Designing a minibinder for a LacI/GalR-like sensor domain

The binder covers a largely nonpolar surface of its target, the LacI/GalR-like sensor domain of a transcriptional regulator from Actinomycetes. This surface runs from a helix, across an exposed beta strand and its neighbors, to the proline-rich tail. The 83-residue minibinder meets it mainly with its third strand, the loop that follows, and its second helix.

Target sequence: MHAPLTREDGCAAARPLLALPDRPTAIFTANDLQALGVYQAAREAGLRIPDDLSVVGFDDLPVVAWMDPPLTTVHQPLTEMAAAATELALTLGRGEEAPQVGLEIATTLTVRASTAPPKS

Starting binder sequence: MLKVKFKDDKKSDFYYLEVDDVKIAIPKKKFGKIFNNKDKEAKEYKYDKKGKFYNPKFLKQLIRVVKLLSGDDPDSKILIEII

Here is the predicted structure of the unmutated complex.
């Protein structure tokens, strides 16, 4: 498993968690691709999302709005972050001073349909 | 006040947060700096009581996820108990 197949990694990590008698009722993954793996592991275990298991991802990739159910995930403003990093690199490359105030680029939570309070 | 119990499963890539009947597996990769302290400082979140999150990274989103999954008031206070 040298190739970075984060979906397969998410599935392999989730399987033993979901097999526990005291399994988690929710899994928050390190990225959205791992959440795809958790969806597969839930299907294998006969668990419904969100009724039996809530899933939260990270990144807010465009494709996860089309998952079934659509994925609640943390949105990172990657385009704004990349633009800010590029502008900083160009500023420093010209011998200019970096901006005095650091850029504050906030993450947000995009709530979709993969999460619910317990027992619903 | 929302009391949340923290557990470290050293055999997995996840920590656990427990509140009432909700048990949340959260990724060590994203939250290790918050909880991977060998002593007392990891138990006292660097949470600005003036409504600003101090650090660490992603704490604000973790708190939002906990409140979303527990069905709690977004304005409630959170106390995490390490066991």
């Amino acid at each position: 498993m040298h190739a970075p197949l984060t979906r397969e990694d998410g599935c392999a990590a989730a399987r033993p968690l979901l097999a526990l008698p005291d399994r988690p009722t929710a899994i928050f993954t390190a990225n959205d691709l791992q959440a795809l793996g958790v969806y597969q592991a839930a299907r294998e275990a006969g668990l419904r999302i969100p009724d039996d298991l809530s899933v939260v991802g990270f990144d807010d990739l465009p494709v996860v709005a089309w998952m079934d159910p659509p994925l609640t995930t943390v949105h990172q403003p990657l385009t704004e972050m990349a633009a800010a990093a590029t502008e900083l690199a160009l500023t420093l490359g010209r011998g200019e001073e970096a901006p005095q105030v650091g850029l504050e680029i906030a993450t947000t939570l995009t709530v979709r349909a993969s999460t619910a309070p317990p027992k619903s | 006040m929302l009391k949340v119990k923290f557990k470290d499963d050293k055999k997995s890539d996840f920590y656990y947060l427990e509140v009432d009947d909700v048990k949340i597996a959260i990724p060590k990769k994203k939250f290790g700096k918050i909880f991977n302290n060998k002593d007392k400082e990891a138990k006292e979140y660097k949470y600005d009581k003036k409504g600003k999150f101090y650090n660490p990274k992603f704490l604000k989103q973790l708190i939002r996820v906990v409140k979303l999954l527990s069905g709690d008031d977004p304005d409630s206070k959170i106390l995490i108990e390490i066991i």

All structures here are predicted, and each binding outcome is computed from how the modelled interface scores, with nothing measured. Every trial makes substitutions in the best binder so far, called the reference, and is compared with it.

1. P27K and F58K put lysines where binder Pro27 rests on target Phe28, Thr29 and Ala30, and where binder Phe58 meets the target's own Phe58. The variant comes out far behind in the prediction and has no reliable placement on the target. Trading two nonpolar rings for flexible, charged chains probably spoils the fit, though either change could be responsible.

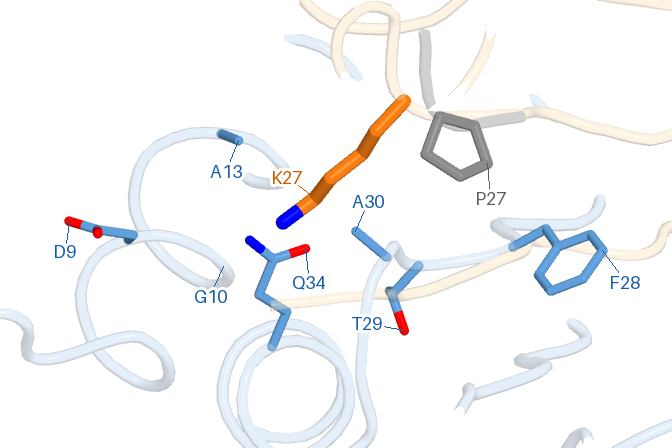
P27K laid onto the earlier design's pose near target Phe28, Thr29 and Ala30, with the old side chain gray, the new one orange and target residues blue. The close-ups each come from a single predicted structure, whose polar contacts are dashed; a bond that most other predictions lack is treated as absent in the text.

2. A25V enlarges binder Ala25, which touches target Pro24 and makes backbone hydrogen bonds with Ala26 and Phe28, while S70T alters a helix serine with no lasting contact. The prediction puts the pair about level, so the reference stays. Val25 keeps the strand pairing and reaches target Leu17, and Thr70 grazes the tail. Binder Lys23 loses some contacts, perhaps offsetting these gains.

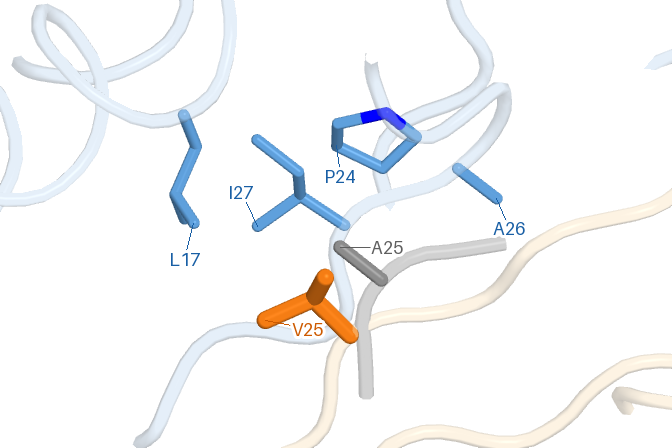
A25V among target Leu17, Pro24, Ala26 and Ile27.

3. F14R replaces the binder ring lying against target Ala13 and Leu17, and L62V shortens a helix leucine that touches target Phe28. This design falls far behind in the prediction. Both new side chains only brush the target, and the binder moves, losing the salt bridge from its Lys23 to target Asp22. Weaker nonpolar packing at either site could be the cause.

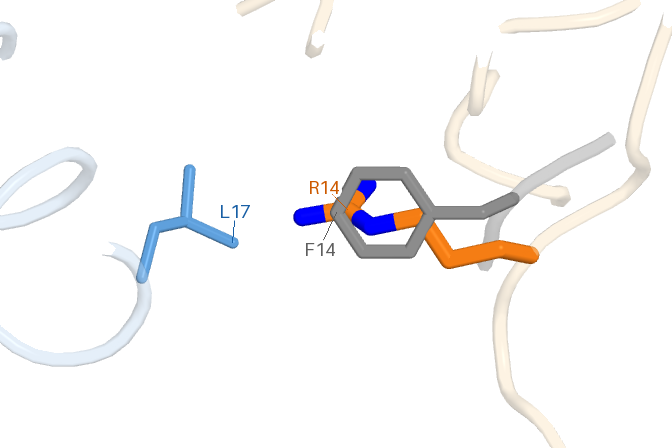
F14R beside target Leu17, with the old binder laid onto the new pose.

4. K23E and A25K both lie in the binder's third strand. Lys23 forms the salt bridge to target Asp22 and pairs through its backbone with Thr25 and Ala26, and Ala25 continues the pairing. The predicted result is far behind the reference. The binder repositions, and neither new residue holds a contact. Glutamate would plausibly repel target Asp22, while lysine would crowd a nonpolar spot beside target Pro24.

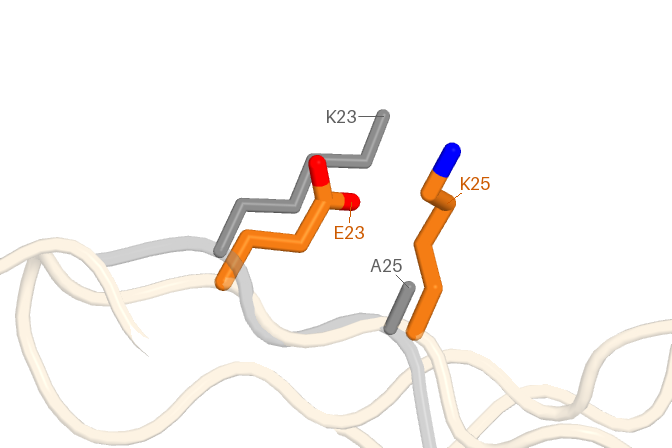
K23E and A25K, with the old binder laid onto the new pose and no target residue close enough to draw.

5. I24L, A25V, K49P and Q61P come together. Binder Ile24 touches target Ala26, Ala25 pairs with the target strand, and Lys49 lies in a loop off the interface. Binder Gln61 contacts target Val74, Thr107 and Thr108, with a hydrogen bond to the Thr107 backbone. The variant comes out ahead in the prediction, and all four substitutions enter the reference. Leu24 extends its reach to target Ile27 and Phe28, Val25 preserves the pairing, and Pro61 keeps only Val74. Broader packing along the strand may help, as may a rigid proline early in the helix, but no substitution is isolated.

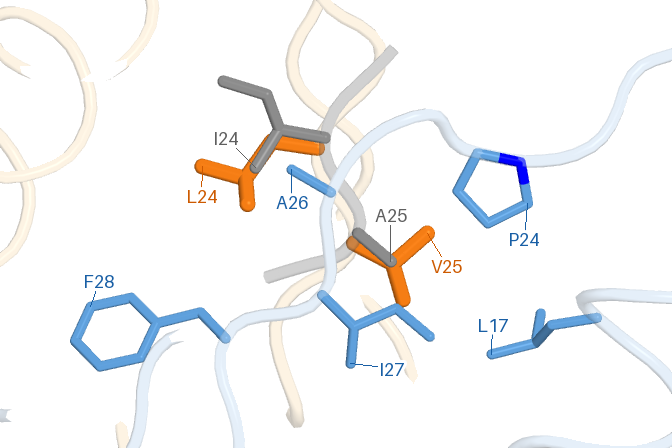
A25V and I24L against target Leu17, Pro24, Ala26, Ile27 and Phe28.

6. F14S removes the binder ring from target Leu17. K30Q replaces a loop lysine that lies against target Ala30 and Phe58 and hydrogen bonds to the Ala30 backbone. In the prediction, the pair ends up far behind. Both positions let go, and binder Lys23 loses its salt bridge as the binder moves. The resemblance to trial 3 suggests that the ring at position 14 helps hold the binder in place, although each trial carries a second change.

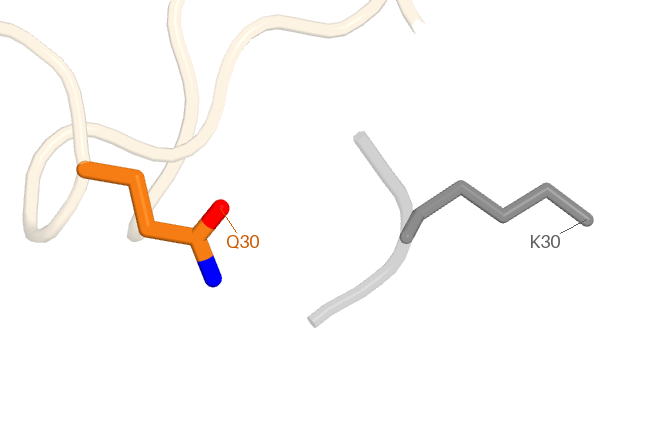
K30Q, with the old binder laid onto the new pose and no target residue near enough to show.

7. L24H and L68Y exchange two binder leucines for polar rings. Leu24 covers target Ala26, Ile27 and Phe28, while Leu68 sits against Leu109, Val111 and Thr115. The outcome is far behind in the prediction, and no dependable complex emerges. Both sites are mostly nonpolar, so burying histidine's nitrogens or fitting in a bulky tyrosine may be costly.

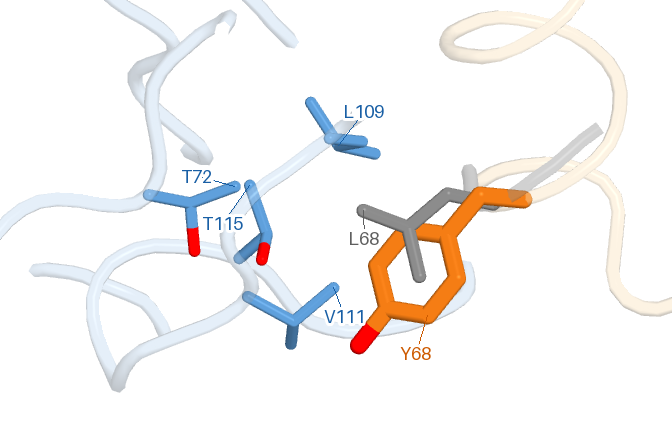
L68Y beside target Thr72, Leu109, Val111 and Thr115.

8. L24F and V25Y enlarge the binder residues lying along target Pro24 to Phe28. With them, K60Y removes a salt bridge to target Glu104, and R64Q replaces an arginine hydrogen bonded to the target Thr107 backbone. The prediction leaves this variant far behind, with its position on the target uncertain. Adjacent aromatic rings may be too large for the paired strands, though the lost polar contacts could also matter.

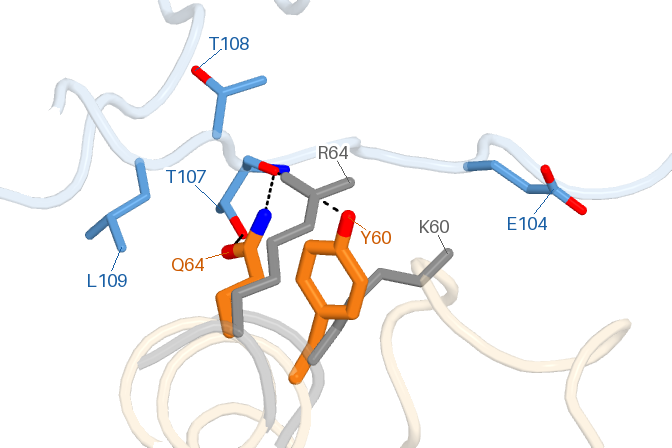
R64Q and K60Y near target Glu104, Thr107, Thr108 and Leu109.

9. Y54H changes a binder loop tyrosine with no persistent contact, and S70T changes a serine that now grazes target Pro118. Together they come out ahead in the prediction and are carried into the reference. Neither new residue holds on to the target. Binder Pro27 regains target Phe28, while Lys30 and Arg64 lose their hydrogen bonds, so the contacts do not explain the gain. S70T also appeared in the level trial 2, which hints at His54 without isolating it.

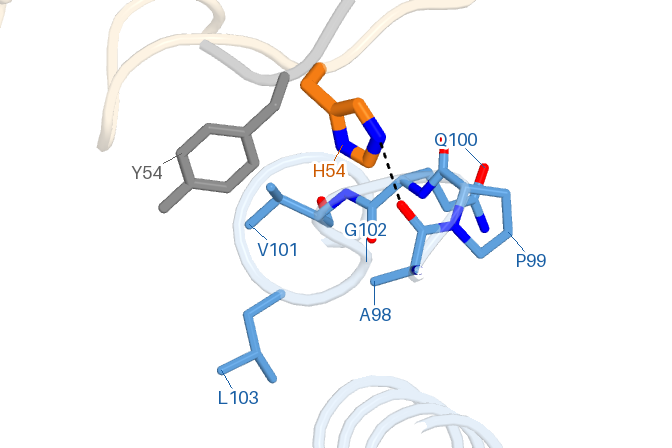
Y54H with target residues Ala98 through Leu103.

10. L24K, I26V, K60E and L69Q are tried together. Binder Leu24 touches target Ala26 and Ile27, Ile26 skims Phe28, and Leu69 covers Ala26 and Thr115, while Lys60 has no regular partner by now. The combination lands far behind in the prediction, without a credible binding mode. Both leucines converge on target Ala26, so a likely cost is burying charged or polar groups there.

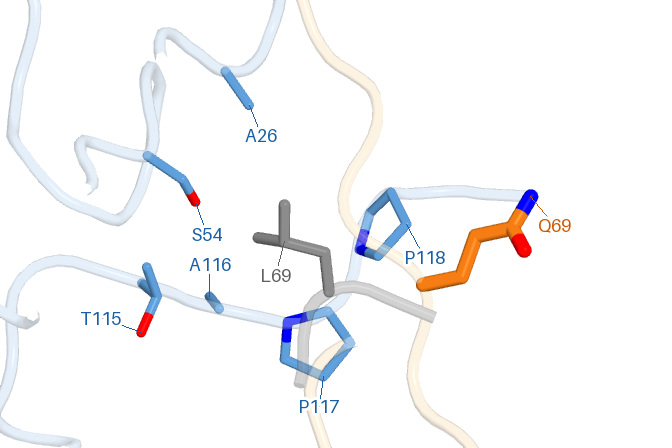
L69Q among target Ala26, Ser54, Thr115 and Pro118.

11. K30V, K57S, P61E and R64E make the binder more acidic. Its Lys30 touches target Ala30 and Phe58, Pro61 touches Val74, Arg64 lies against Leu109, and Lys57 is free. This set comes out behind in the prediction. Val30 retains the lysine's partners and Glu61 adds a hydrogen bond to target Thr107, but Glu64 hardly reaches Leu109. Thinner packing there, the lost proline or the shift in charge may outweigh the new bond.

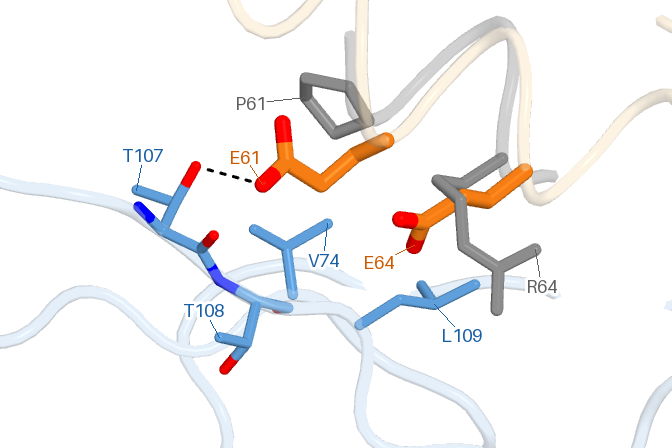
P61E and R64E near target Val74, Thr107, Thr108 and Leu109.

12. D21E, K23W, I26M and L69K alter the binder's third strand, the loop before it and its second helix. Asp21 touches target Pro118, Lys23 supplies the Asp22 salt bridge, Ile26 skims Phe28, and Leu69 covers Ala26 and Thr115. Far behind in the prediction, the variant finds no convincing placement. Tryptophan cannot form the salt bridge, and lysine at position 69 brings charge to a likely buried spot. Either could account for the loss.

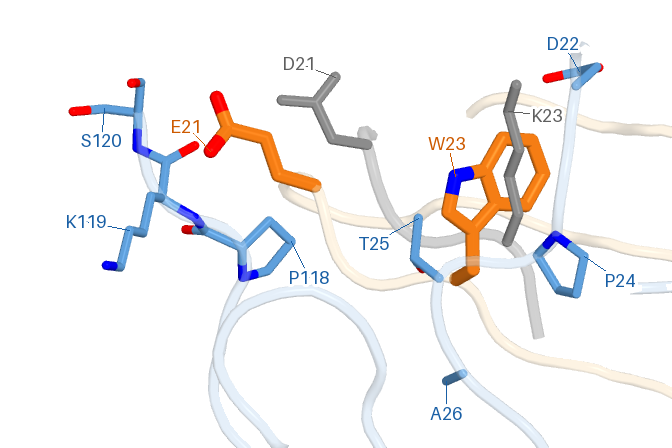
K23W and D21E laid onto the earlier design's pose, near target Asp22, Pro24, Thr25 and Pro118.

13. R64Q shortens the binder arginine lying against target Leu109, and V66I enlarges a helix valine that does not engage the target. The pair finishes behind in the prediction. Gln64 still touches Leu109 and Ile66 makes no contact, while binder Pro27 slips off target Phe28. The contacts give no clear cause, but arginine's length or charge may be useful.

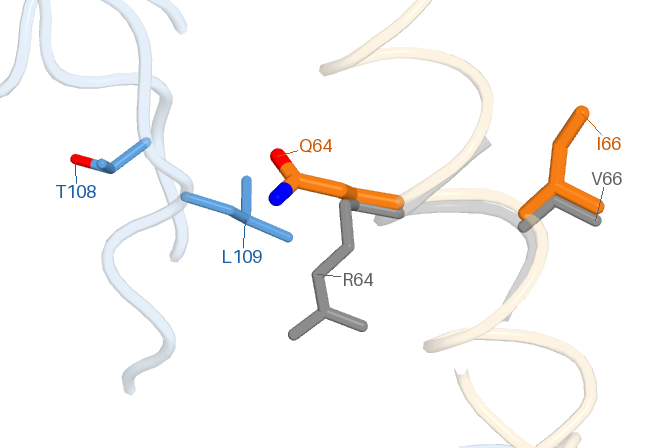
R64Q and V66I, with target Thr108 and Leu109.

14. P61E and R64Q revisit the binder helix residues that touch target Val74 and Leu109, respectively. The prediction places this design behind the reference. Both contacts survive, and Glu61 and binder Lys60 each add a hydrogen bond to target Thr107. Exposed hydrogen bonds compete with water, so they may repay little of what the proline or arginine provided.

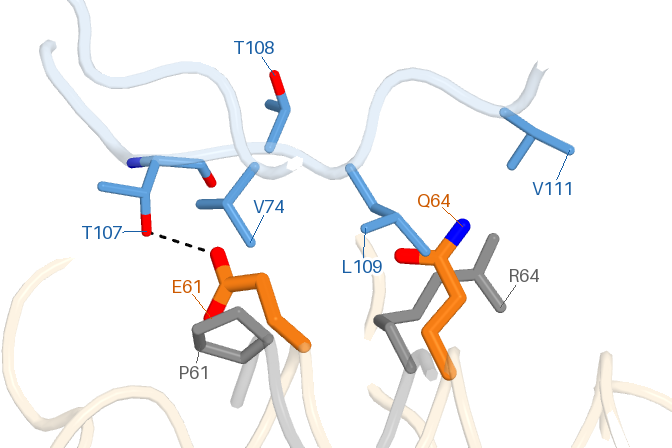
P61E and R64Q beside target Val74, Thr107, Leu109 and Val111.

15. I26L changes the binder residue that skims target Phe28, and K30W puts a large ring in place of the lysine against target Ala30 and Phe58. The variant comes out behind in the prediction. Leu26 meets Phe28 more fully, and Trp30 moves over to target Gly10, Ala13, Thr29 and Gln34. Meanwhile binder Pro27 loses target Phe28, Thr29 and Ala30, suggesting that the new packing displaces a more useful fit.

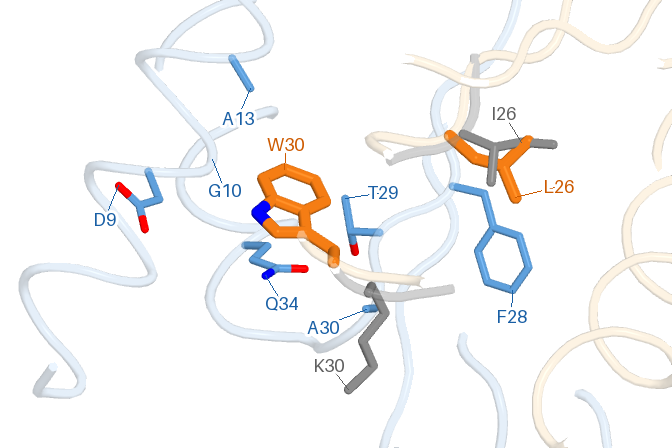
K30W and I26L near target Gly10, Ala13, Phe28, Thr29 and Gln34, with the old binder laid onto the new pose.

16. D21N, K30R and L68M are conservative changes, and H54Y restores the binder's original, noncontacting tyrosine. Binder Asp21 touches target Pro118, Lys30 touches Ala30 and Phe58, and Leu68 touches Val111 and Thr115. In the prediction, the result falls behind. All those contacts remain, Arg30 hydrogen bonds to the target Ala30 backbone, and Met68 adds Leu109. The contacts do not account for the drop, though losing His54 would be consistent with trial 9.

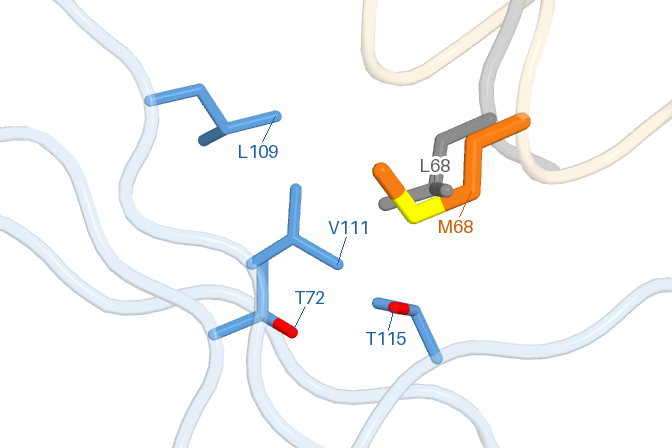
L68M among target Thr72, Leu109, Val111 and Thr115.

17. F14Y adds a hydroxyl to the binder ring on target Leu17, and K57L replaces a loop lysine with no regular partner. The two designs come out about even in the prediction, and the reference is kept. Tyr14 maintains the Leu17 contact, while Leu57 only brushes target Met81 and Ile105. Set beside the arginine and serine variants, this suggests that an aromatic ring suits position 14.

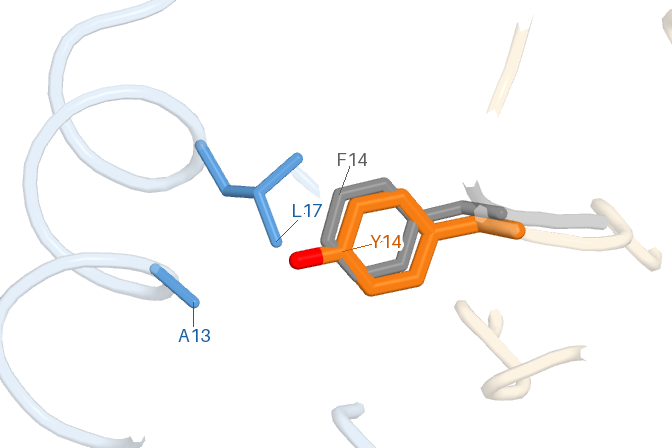
F14Y next to target Ala13 and Leu17.

18. P61Q returns the original glutamine to the binder position against target Val74, and S76K changes a loop serine away from the interface. This pair comes out behind in the prediction. Gln61 keeps Val74 and adds target Thr108, while Lys76 touches nothing. As with glutamate, extra contacts bring no advantage, so proline may help by shaping the helix, although Lys76 could share the blame.

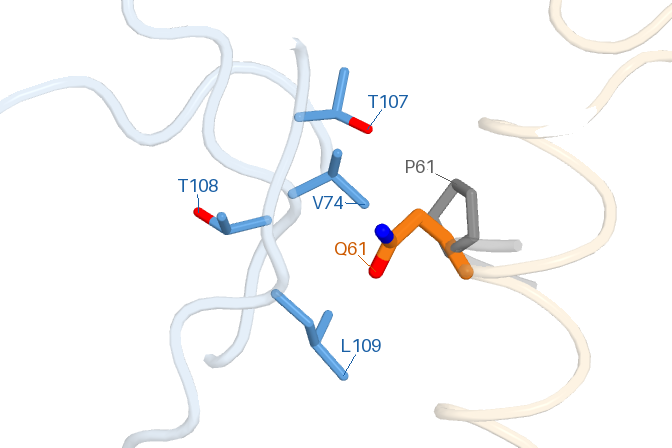
P61Q near target Val74, Thr107, Thr108 and Leu109.

19. K10E, V22T, K30V and H54Y are combined. Binder Val22 rests on target Pro118 and Lys30 on Ala30 and Phe58, while Lys10 and His54 make no lasting contact. The prediction puts the variant far behind. Thr22 only grazes target Thr25 and Pro118, Val30 loses target Phe58, and binder Pro27 loses Ala30. Loosening both ends of the strand probably contributes, perhaps along with the loss of His54.

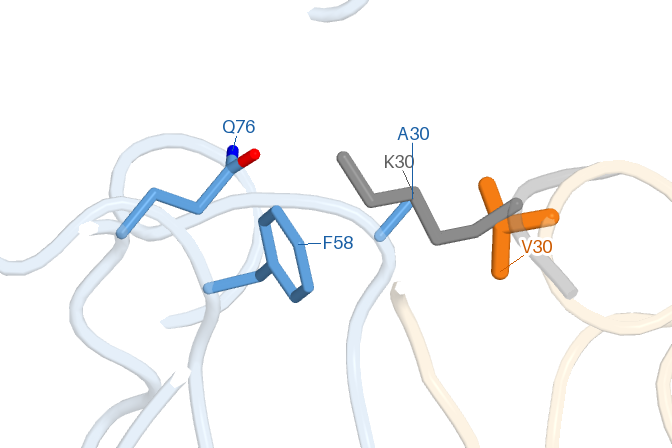
K30V beside target Ala30, Phe58 and Gln76.

The best design overall is the reference from trial 9, carrying I24L, A25V, K49P, Y54H, Q61P and S70T. It comes out far ahead of the start in the prediction, with a confidently modelled interface.

Final binder sequence: MLKVKFKDDKKSDFYYLEVDDVKLVIPKKKFGKIFNNKDKEAKEYKYDPKGKFHNPKFLKPLIRVVKLLTGDDPDSKILIEII

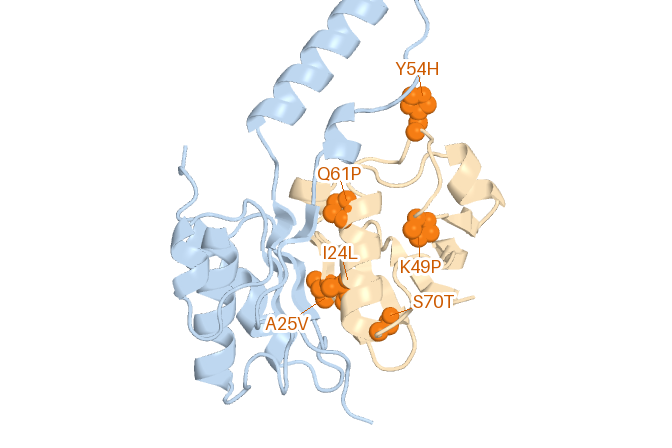
The whole final complex, with the target pale blue, the binder pale orange and the side chains that differ from the start as orange spheres.

For this target, the predictions favor a binder strand paired with the backbone from target Thr25 to Phe28, with a helix covering the neighboring nonpolar surface. Since substitutions always came in groups, the preferences at single positions are inferences. Along the strand, the favored binder has Val22 against target Pro118, Lys23 for the Asp22 salt bridge, an aliphatic residue such as leucine at 24, small alanine or valine at 25, and Pro27 against target Phe28 to Ala30. On the flanks, it has phenylalanine or tyrosine at 14 over target Leu17, and Lys30 and Phe58 against target Phe58.

In the binder helix, the predictions favor Pro61 on target Val74 and Arg64 on Leu109. Leu62, Val65, Leu68 and Leu69 form an aliphatic face over target Ala26, Phe28, Val56, Leu109, Val111 and Thr115. Binder His54 also accompanies the best results, for reasons the contacts do not reveal.

The predictions disfavor charged or polar groups at binder positions 24, 25, 27 and 69, large rings in the paired strand, and loss of Lys23 or the ring at 14. Added hydrogen bonds to target Thr107 bring no predicted gain when they come at the expense of the binder's Pro61 and Arg64.